Researcher: The target is a nucleoside-diphosphate-sugar epimerase: MEPDQAQPVTIWAVSDGRAGIENQVLGLAEAVARLIPATITVKRIRYDAAFDRWPTALKLWPDRMLSPDSDRVEAPYPDIWLAAGRATLPFSLRMKKRSDGKTLVIQLQDPKSNLSAFDLVIAPEHDEVHGKNVLSLLGSTNRITAEKLAAEALAWRGRLSELRHPRIAVLIGGKSKTHDLTPERARAMAADIRQSVGSGSLLLTLSRRTPDDARSVFHEILGDLPGLIHNGHGENPYFAFLDAADHILVTEDSVNMAAEAAVTGKPVYRLAMDRLRGEGKFARFHDALERRGIVRPFNGRLDTWTYAALNETARAAAKVVEVFSAKRQGKSSLSSPPHDNGEVASK

The starting minibinder is: MDYPYDLNIDGVLSRFRSDDGYPVDWEQRGDYYVADMTVYQNDGEDDDDGRYEYTAFIREEKTPDAIIFYFLVHRRDDDGNEEWMYNRFRFD

Predicted complex (target, then binder):
């Protein structure tokens, strides 16, 4: 198939700008751009405080409800609207009409609304979203590629290249509706981590959700080990840690960090947390990774194994391109004859 | 921005749908239209879904120069936290 010399496909990657959500839309947009010529515009939607907590159904005039620091949603609209998160839904639900049917509307995560409003919904299988226009993924899309990790590693080479092996990356989440990290849990976890590091090096990240008392425990028990503890402020070494690591340990509260670790092909361990209500979907996700031979529960000892690296972002990008191509061909098929507008549709 | 509905109370009320896509049942109480709705929302990255109970109160005011819609919205989460939100939208 010869590539079309037409204009690049325009993609808007839309979110509220929180890193976890924005990285999902950007990861998919970037993966699509690796398959077809495309340009990506980032849009961040934020509502005025007066409206932020209103339900999607009541945001009837979303343009009037945006905060001054929000991006605007104005014509010309993109070829592909790729959005994730509650903040995007008032616009996603209106995008087909606003674009006169020209924009392909793709929503990540469970939108909690009528799926027929979207051309494609891409959701984690552990959320159990079903429909003819639904693609289920093991985990979420992300920005992890061998090229990105190598590039990030260059920026940190002076600090990380001399560290002794084994290099143990530890990715700590925190308190949420489904999980907690008590200081007692953190202490037991840190003791096991220290044992596993041995004479090697520690590469530990804390998140903004990590409770202060748990942070103190990690610094108390692990702070004298060779390596680096990143407190979540300043330049983020996360990708460099994934690149440098021989083993990756991830707390069980985060699907995103576990999926990203699984893209590396390196041994991944699950760190147990204090479980709260609604944690069952996380257990389903981790069980799926264990069945694929990717993840093992952490017990203070390290082993080495191989597995087929997780490739869900590429699979999702291929689906986006498929649906996009079908839309252009479908318009040609649906509009011919005698008013065959599809004769000029590009590939 | 297109408004593909009449800018009047009937047009505004007709835009509301429950999560399953059916029209919301509005009850007129004096000058207000009132409806309850249960909403399930994904609140963030790895957070669990939230369940919220909303009650919306809507009224219309017509003046020679404008139509104004007044919204009073009550929100309750599963933990019992409550919030009242008020706003208005003027259209010339």
């Amino acid at each position: 198939m010869e590539p079309d010399q037409a204009q690049p496909v325009t993609i808007w990657a839309v979110s509220d700008g929180r890193a976890g959500i924005e990285n999902q839309v950007l990861g998919l947009a970037e993966a699509v751009a690796r398959l077809i010529p495309a340009t990506i515009t980032v849009k961040r939607i934020r509502y005025d405080a007066a409206f932020d907590r209103w339900p999607t159904a009541l945001k009837l005039w979303p343009d009037r409800m945006l905060s001054p620091d929000s991006d605007r949603v104005e014509a010309p609209y993109p070829d592909i609207w790729l959005a994730a998160g509650r903040a995007t839904l008032p616009f996603s639900l209106r995008m087909k009409k606003r674009s006169d049917g020209k924009t392909l509307v793709i929503q990540l995560q469970d939108p909690k609304s009528n799926l027929s409003a979207f051309d494609l919904v891409i959701a984690p299988e552990h959320d159990e979203v079903h429909g003819k226009n639904v693609l289920s993924l093991l985990g979420s899309t992300n920005r992890i590629t061998a090229e990105k990790l190598a590039a990030e590693a260059l920026a940190w080479r002076g600090r990380l290249s001399e560290l002794r092996h084994p290099r143990i990356a530890v990715l700590i989440g925190g308190k949420s509706k489904t999980h907690d990290l008590t200081p007692e849990r953190a202490r037991a976890m840190a003791a096991d981590i220290r044992q596993s590091v041995g004479s090697g090096s520690l590469l530990l990240t804390l998140s903004r959700r990590t409770p202060d008392d748990a942070r103190s425990v990690f610094h108390e028990i692990l702070g004298d080990l060779p390596g680096l503890i990143h407190n979540g402020h300043g330049e983020n070494p996360y990708f460099a840690f994934l690149d440098a690591a021989d083993h990756i340990l991830v707390t069980e509260d985060s699907v995103n960090m576990a999926a990203e670790a699984a893209v590396t092909g390196k041994p991944v361990y699950r760190l147990a947390m204090d479980r709260l209500r609604g944690e069952g979907k996380f257990a389903r996700f981790h069980d799926a990774l264990e069945r694929r031979g990717i993840v093992r529960p952490f017990n203070g000892r390290l082993d080495t194994w191989t597995y087929a690296a997780l490739n869900e972002t590429a699979r999702a990008a291929a689906k986006v391109v498929e649906v996009f191509s079908a839309k252009r061909q479908g318009k040609s098929s649906l509009s011919s004859p005698p008013h065959d507008n599809g004769e000029v549709a590009s590939k | 921005m297109d408004y593909p509905y009449d800018l009047n109370i009937d047009g505004v009320l007709s835009r509301f749908r429950s999560d399953d896509g059916y029209p919301v049942d509005w009850e007129q109480r004096g000058d207000y239209y009132v409806a309850d709705m249960t909403v399930y929302q994904n609140d963030g990255e790895d957070d669990d879904d939230g369940r919220y109970e909303y009650t919306a109160f809507i009224r219309e005011e017509k003046t020679p120069d404008a139509i104004i819609f007044y919204f009073l919205v009550h929100r309750r989460d599963d933990d019992g936290n409550e919030e009242w939100m008020y706003n208005r939208f003027r259209f010339d």

Modeller: Every structure and outcome here is a computed prediction, with no laboratory measurement behind it.

Researcher: What does Y40W do in the binder's second strand?

Modeller: It leaves predicted affinity about the same. Tyrosine and tryptophan both rest against the target's Lys112, and the larger ring finds no new partner. The starting design remains the incumbent, our best so far.

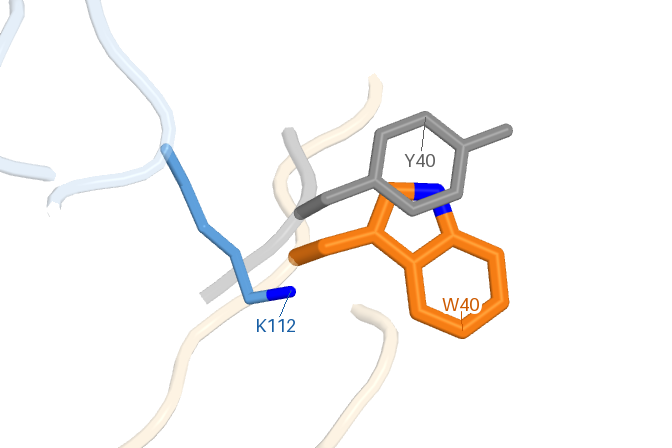
Y40W beside target Lys112, with the old side chain gray, the new one orange and target residues blue. Here and below, any dashes link polar atoms that lie close in one sampled model; the discussion ignores those that don't recur across predictions.

Researcher: And Y54F, in the third strand?

Modeller: By the model, binding is about as likely, so Tyr54 stays. Phenylalanine loses the hydrogen bond to the backbone of target Arg53 but still lies against target Pro55, suggesting that the hydroxyl adds little.

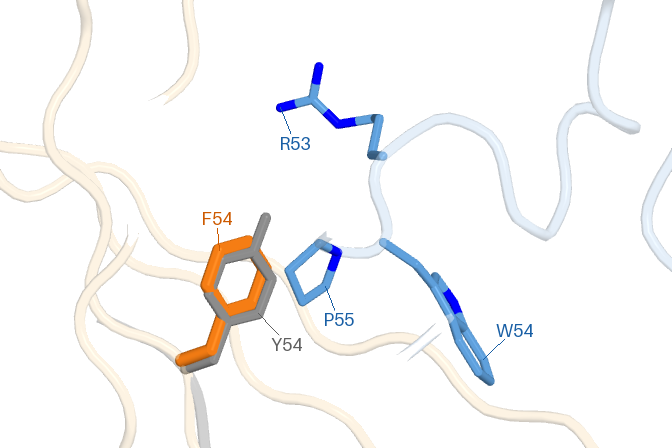
Y54F with target Arg53, Trp54 and Pro55.

Researcher: How does the loop change E45D fare?

Modeller: Expected affinity holds level, and the incumbent stands. The shorter acid leaves target Ile21 and only grazes Arg18. The backbone of binder Gly44 gains a hydrogen bond to that arginine, while binder Asp46 loses one to target Ser254, perhaps an even trade.

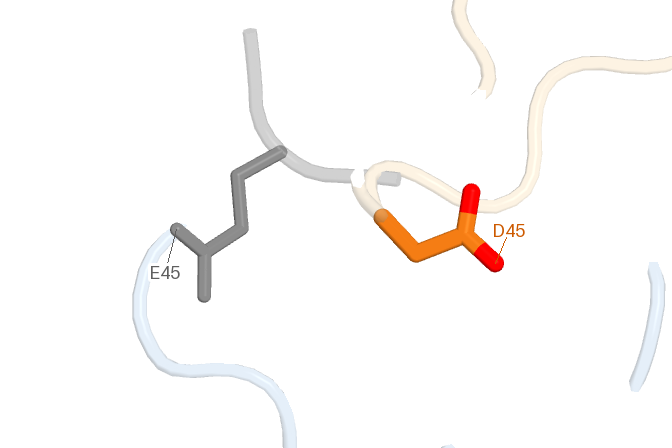
E45D, with the old binder laid onto the new pose.

Researcher: What about F89H, in the fifth strand?

Modeller: That is expected to reduce affinity, so it is dropped. Binder Phe89 nestles among the target's Phe51, Trp54, Trp61 and Met65. Histidine loses Trp54, and its smaller, polar ring probably suits this hydrophobic patch poorly.

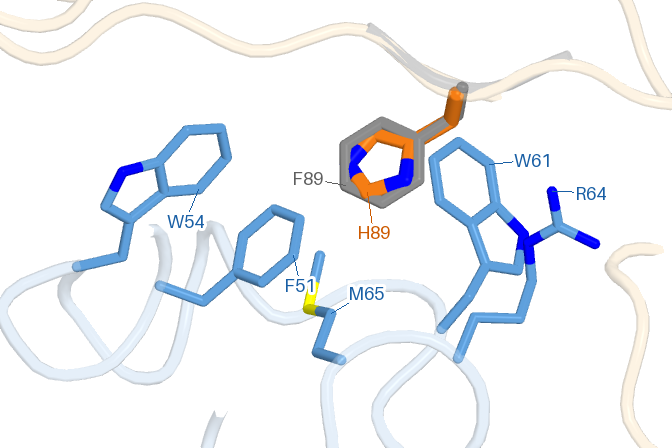
F89H amid target Phe51, Trp54, Trp61, Arg64 and Met65.

Researcher: And F89L at the same position?

Modeller: This candidate is also less likely to bind, by the model. Leucine keeps target Phe51 and Trp61 but misses Trp54 and Met65. Together, the two replacements suggest that the site favors a side chain both large and nonpolar. Phe89 stays.

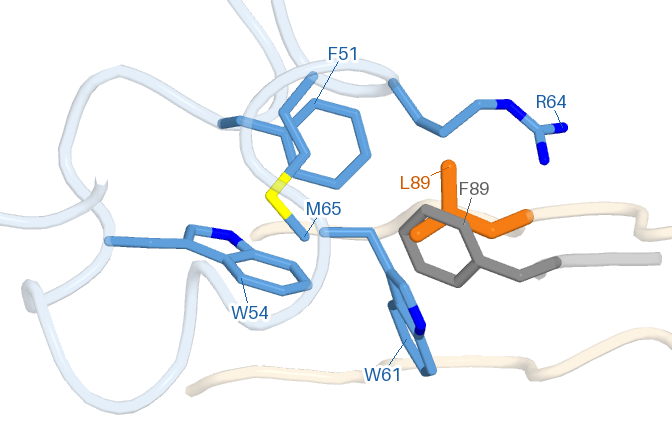
F89L amid target Phe51, Trp54, Trp61, Arg64 and Met65.

Researcher: What comes of V73I, in the fourth strand?

Modeller: It is expected to enhance affinity, and this candidate becomes the incumbent. Isoleucine meets the same target residues as valine, Trp54 and Leu58. Its extra carbon may fill the space more snugly, while it retains the branched shape that suits a strand. Binder Glu83 also settles against target Arg53.

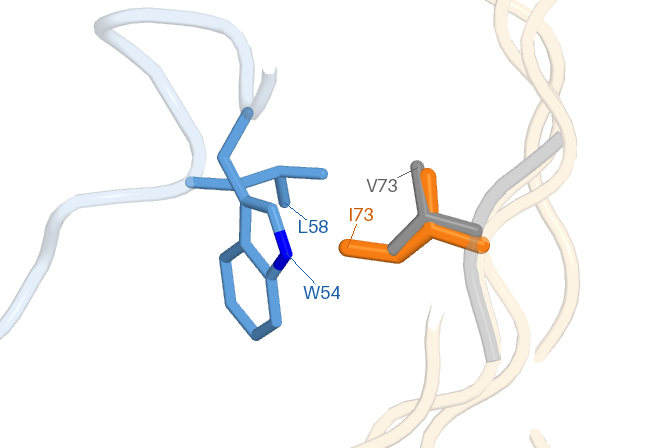
V73I against target Trp54 and Leu58.

Researcher: With Ile73 in place, what does D19E do in the first helix?

Modeller: Predicted affinity hardly moves, so Asp19 is retained. Aspartate only brushes the target's Lys112 and Ser113, and glutamate only Lys112. The longer reach brings no firm salt bridge.

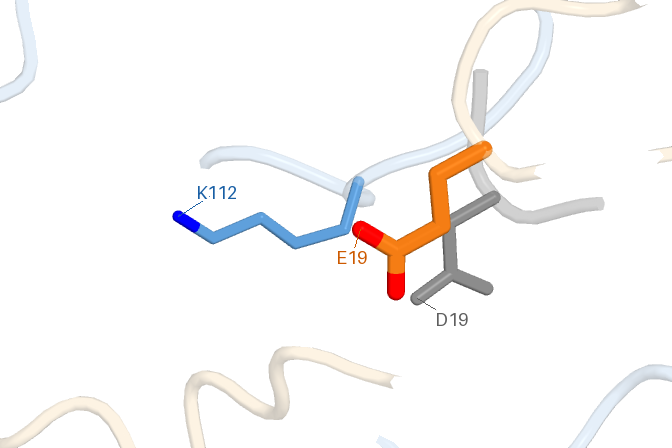
D19E near target Lys112.

Researcher: How about D48Y, in the loop after the second strand?

Modeller: The model makes this candidate more likely to bind, and it takes over as incumbent. Aspartate scarcely reaches target Lys281, whereas tyrosine lies against the target's Lys177, Thr178 and Arg277. Lysine and arginine have long carbon stems on which a ring can rest. That added packing plausibly outweighs the hydrogen bond lost between binder Gln41 and target Arg86.

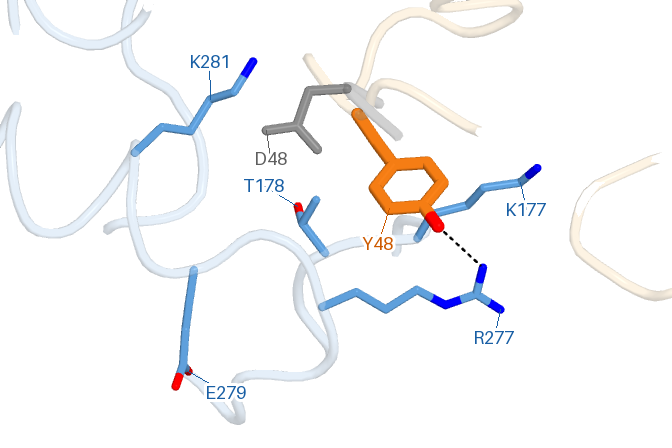
D48Y with target Lys177, Thr178, Arg277, Glu279 and Lys281.

Researcher: What happens with Y5F, in the binder's N-terminal loop?

Modeller: No real shift in affinity is predicted. Tyr5 has no consistent target contact in this incumbent, and phenylalanine leans on target Trp61. However, binder Asp2 loses its salt bridge to target Arg98, possibly offsetting that. Tyr5 stays.

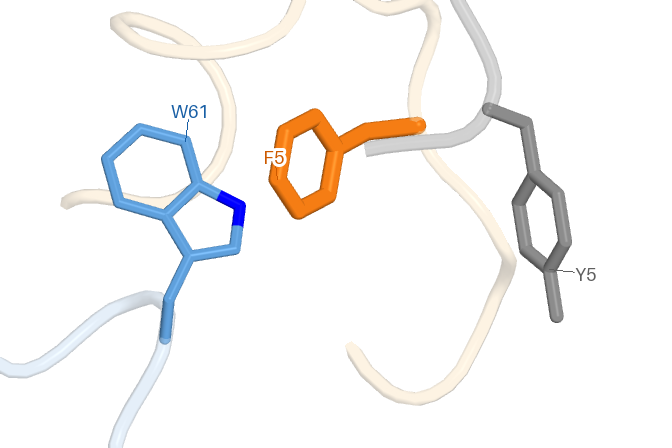
Y5F near target Trp61, with the old binder laid onto the new pose.

Researcher: What does E45D do now that Ile73 and Tyr48 are present?

Modeller: It is again neutral for predicted affinity and is left out. Either acid merely skims target Arg18, and a new contact between binder Asp47 and target Phe282 makes no evident difference.

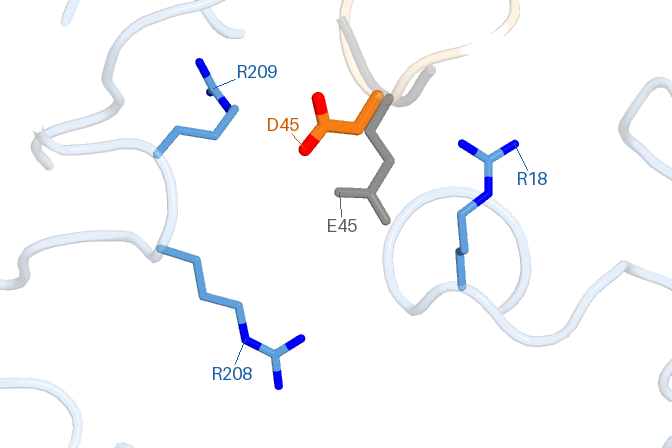
E45D with target Arg18, Arg208 and Arg209.

Researcher: And F71Y, in the fourth strand?

Modeller: Modelled affinity is much the same, so the incumbent holds. Both rings sit against the target's Trp54 and Trp61. The added hydroxyl seems tolerated but finds no hydrogen bond to the target.

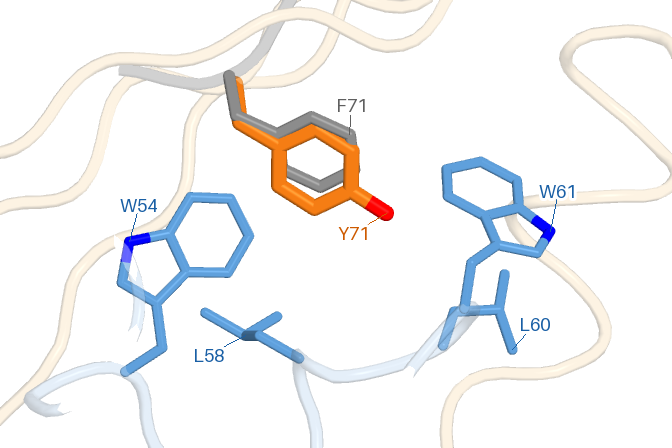
F71Y among target Trp54, Leu58, Leu60 and Trp61.

Researcher: Where does Q41F, in the second strand, leave things?

Modeller: Lower affinity is expected, and Gln41 is kept. Both side chains contact target Arg86, so that contact alone doesn't explain it. The neighboring loop may be disturbed: binder Asp46 loses target Ser176 and binder Tyr48 loses target Thr178, while binder Asp49 approaches the like charge of target Asp127. A new salt bridge from binder Asp43 to target Arg18 apparently fails to compensate.

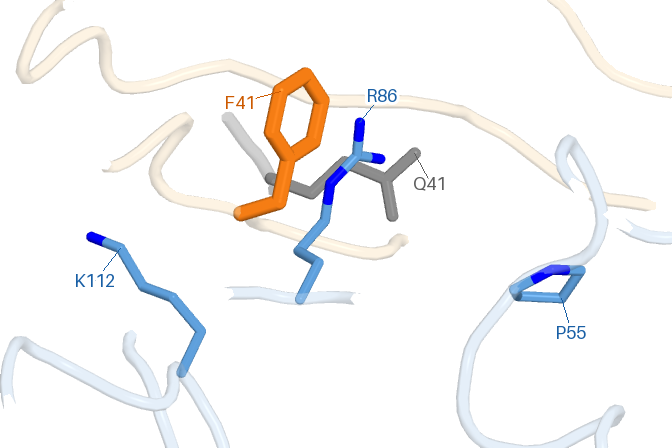
Q41F with target Pro55, Arg86 and Lys112.

Researcher: What about D47V, within that loop?

Modeller: By the model, it makes binding less likely, so Asp47 remains. Although close to the target's negatively charged Asp127, the aspartate hydrogen-bonds to target His126 and has a backbone hydrogen bond with target Lys281. Valine holds no lasting contact, suggesting that those polar links matter more than relieving the repulsion.

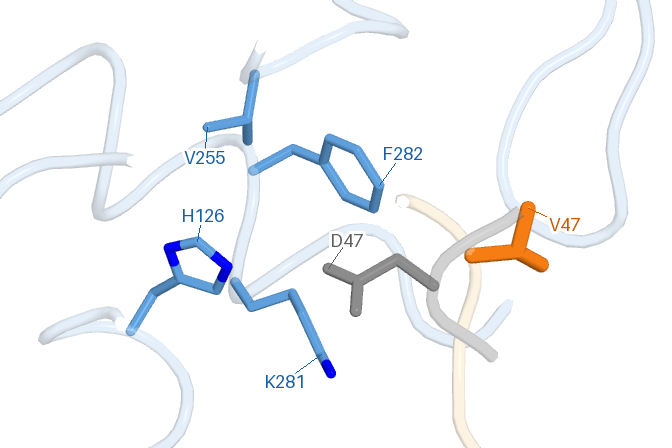
D47V with target His126, Val255, Lys281 and Phe282.

Researcher: How does D20A, in the first helix, compare?

Modeller: Enhanced affinity is expected, making this the new incumbent. Aspartate has no stable partner on the target, and alanine only grazes the target's Ala57, Lys112, Ser113 and Asn114, so the benefit may be indirect. Alanine favors helices and removes a charge, which could help the binder settle. Consistent with that, binder Arg15 gains a hydrogen bond to the backbone of target Leu93 and contact with Arg94, while binder Tyr5 bonds to the backbone of target Leu60.

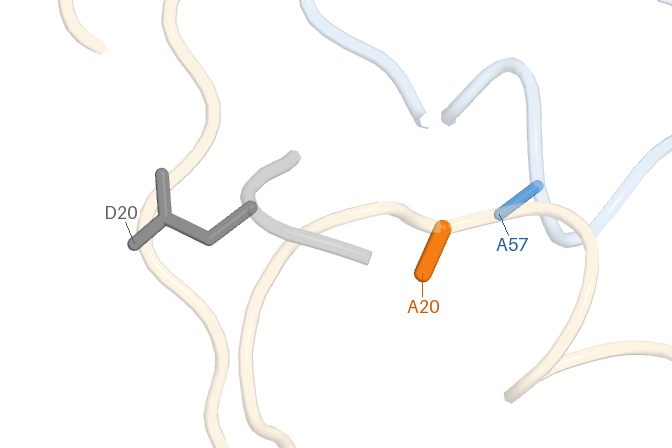
D20A near target Ala57, with the old binder laid onto the new pose.

Researcher: What does R75Y do in the fourth strand?

Modeller: Predicted affinity stays about level, and the change is not adopted. Tyrosine keeps the contact with target Arg53 and removes a pairing of positive charges. But the hydrogen bonds to the backbones of target Leu60 and Leu93 disappear, perhaps cancelling any benefit.

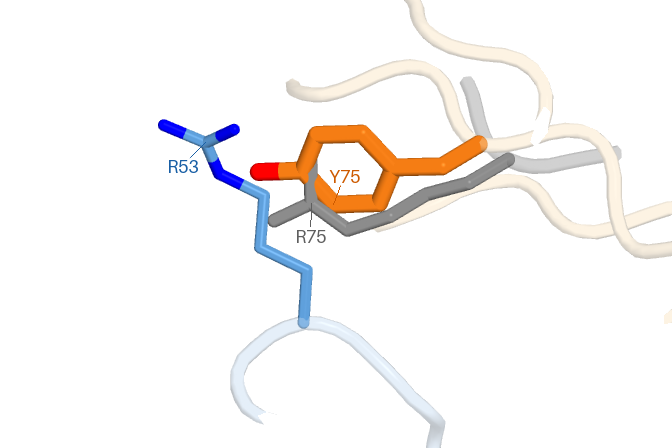
R75Y beside target Arg53.

Researcher: And F16L, in the first helix?

Modeller: This candidate is about as likely to bind as the incumbent, by the model, so Phe16 stays. Leucine covers the same target residues, Ala57 and Leu58, suggesting that an aromatic ring is optional here.

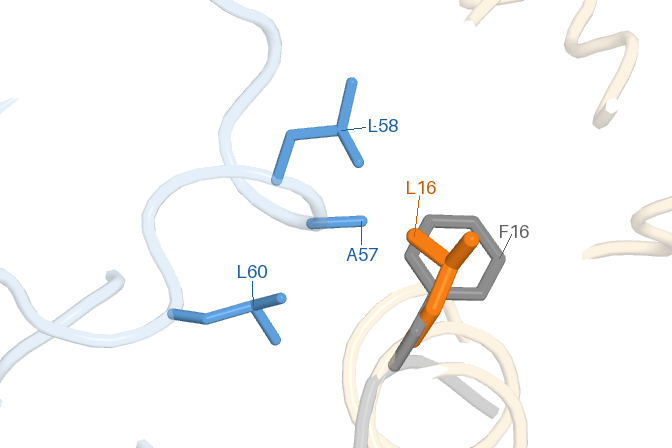
F16L with target Ala57, Leu58 and Leu60.

Researcher: Which design ranks highest overall?

Modeller: The one carrying V73I, D48Y and D20A, which by the model is far more likely to bind than the start: MDYPYDLNIDGVLSRFRSDAGYPVDWEQRGDYYVADMTVYQNDGEDDYDGRYEYTAFIREEKTPDAIIFYFLIHRRDDDGNEEWMYNRFRFD

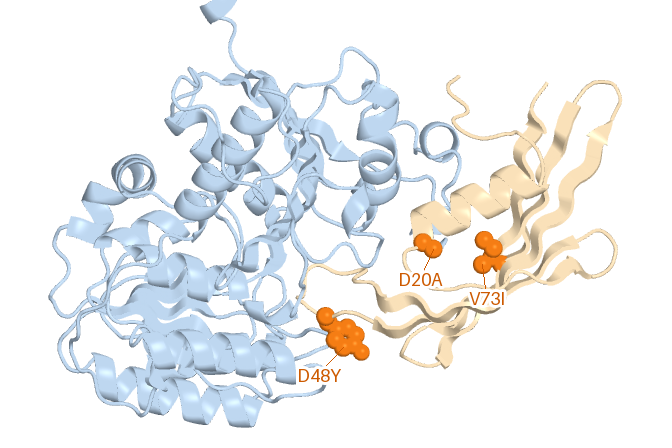
The whole final complex, with the target pale blue, the binder pale orange and the V73I, D48Y and D20A side chains as orange spheres.

Researcher: What does this target want from a binder?

Modeller: The predictions favor hydrophobic cover for the target's Phe51, Trp54, Leu58, Trp61 and Met65, supplied by binder residues including Phe16, Phe69, Phe71, Ile73, Phe89 and Phe91. Fit appears to matter: isoleucine outranks valine at 73, and phenylalanine outranks histidine and leucine at 89, although leucine serves at 16.

On the target's charged surface, they favor a mixed binder loop, with Asp43 and Asp49 forming salt bridges, Asp47 hydrogen-bonding, and Tyr48 resting against lysine and arginine. In the binder's helix, small, uncharged alanine is preferred to aspartate at 20.

They argue against a smaller or more polar residue at binder position 89, phenylalanine at 41 and valine at 47. Adding or removing a ring hydroxyl at 5, 54 or 71, or altering an acid's length at 19 or 45, makes little predicted difference.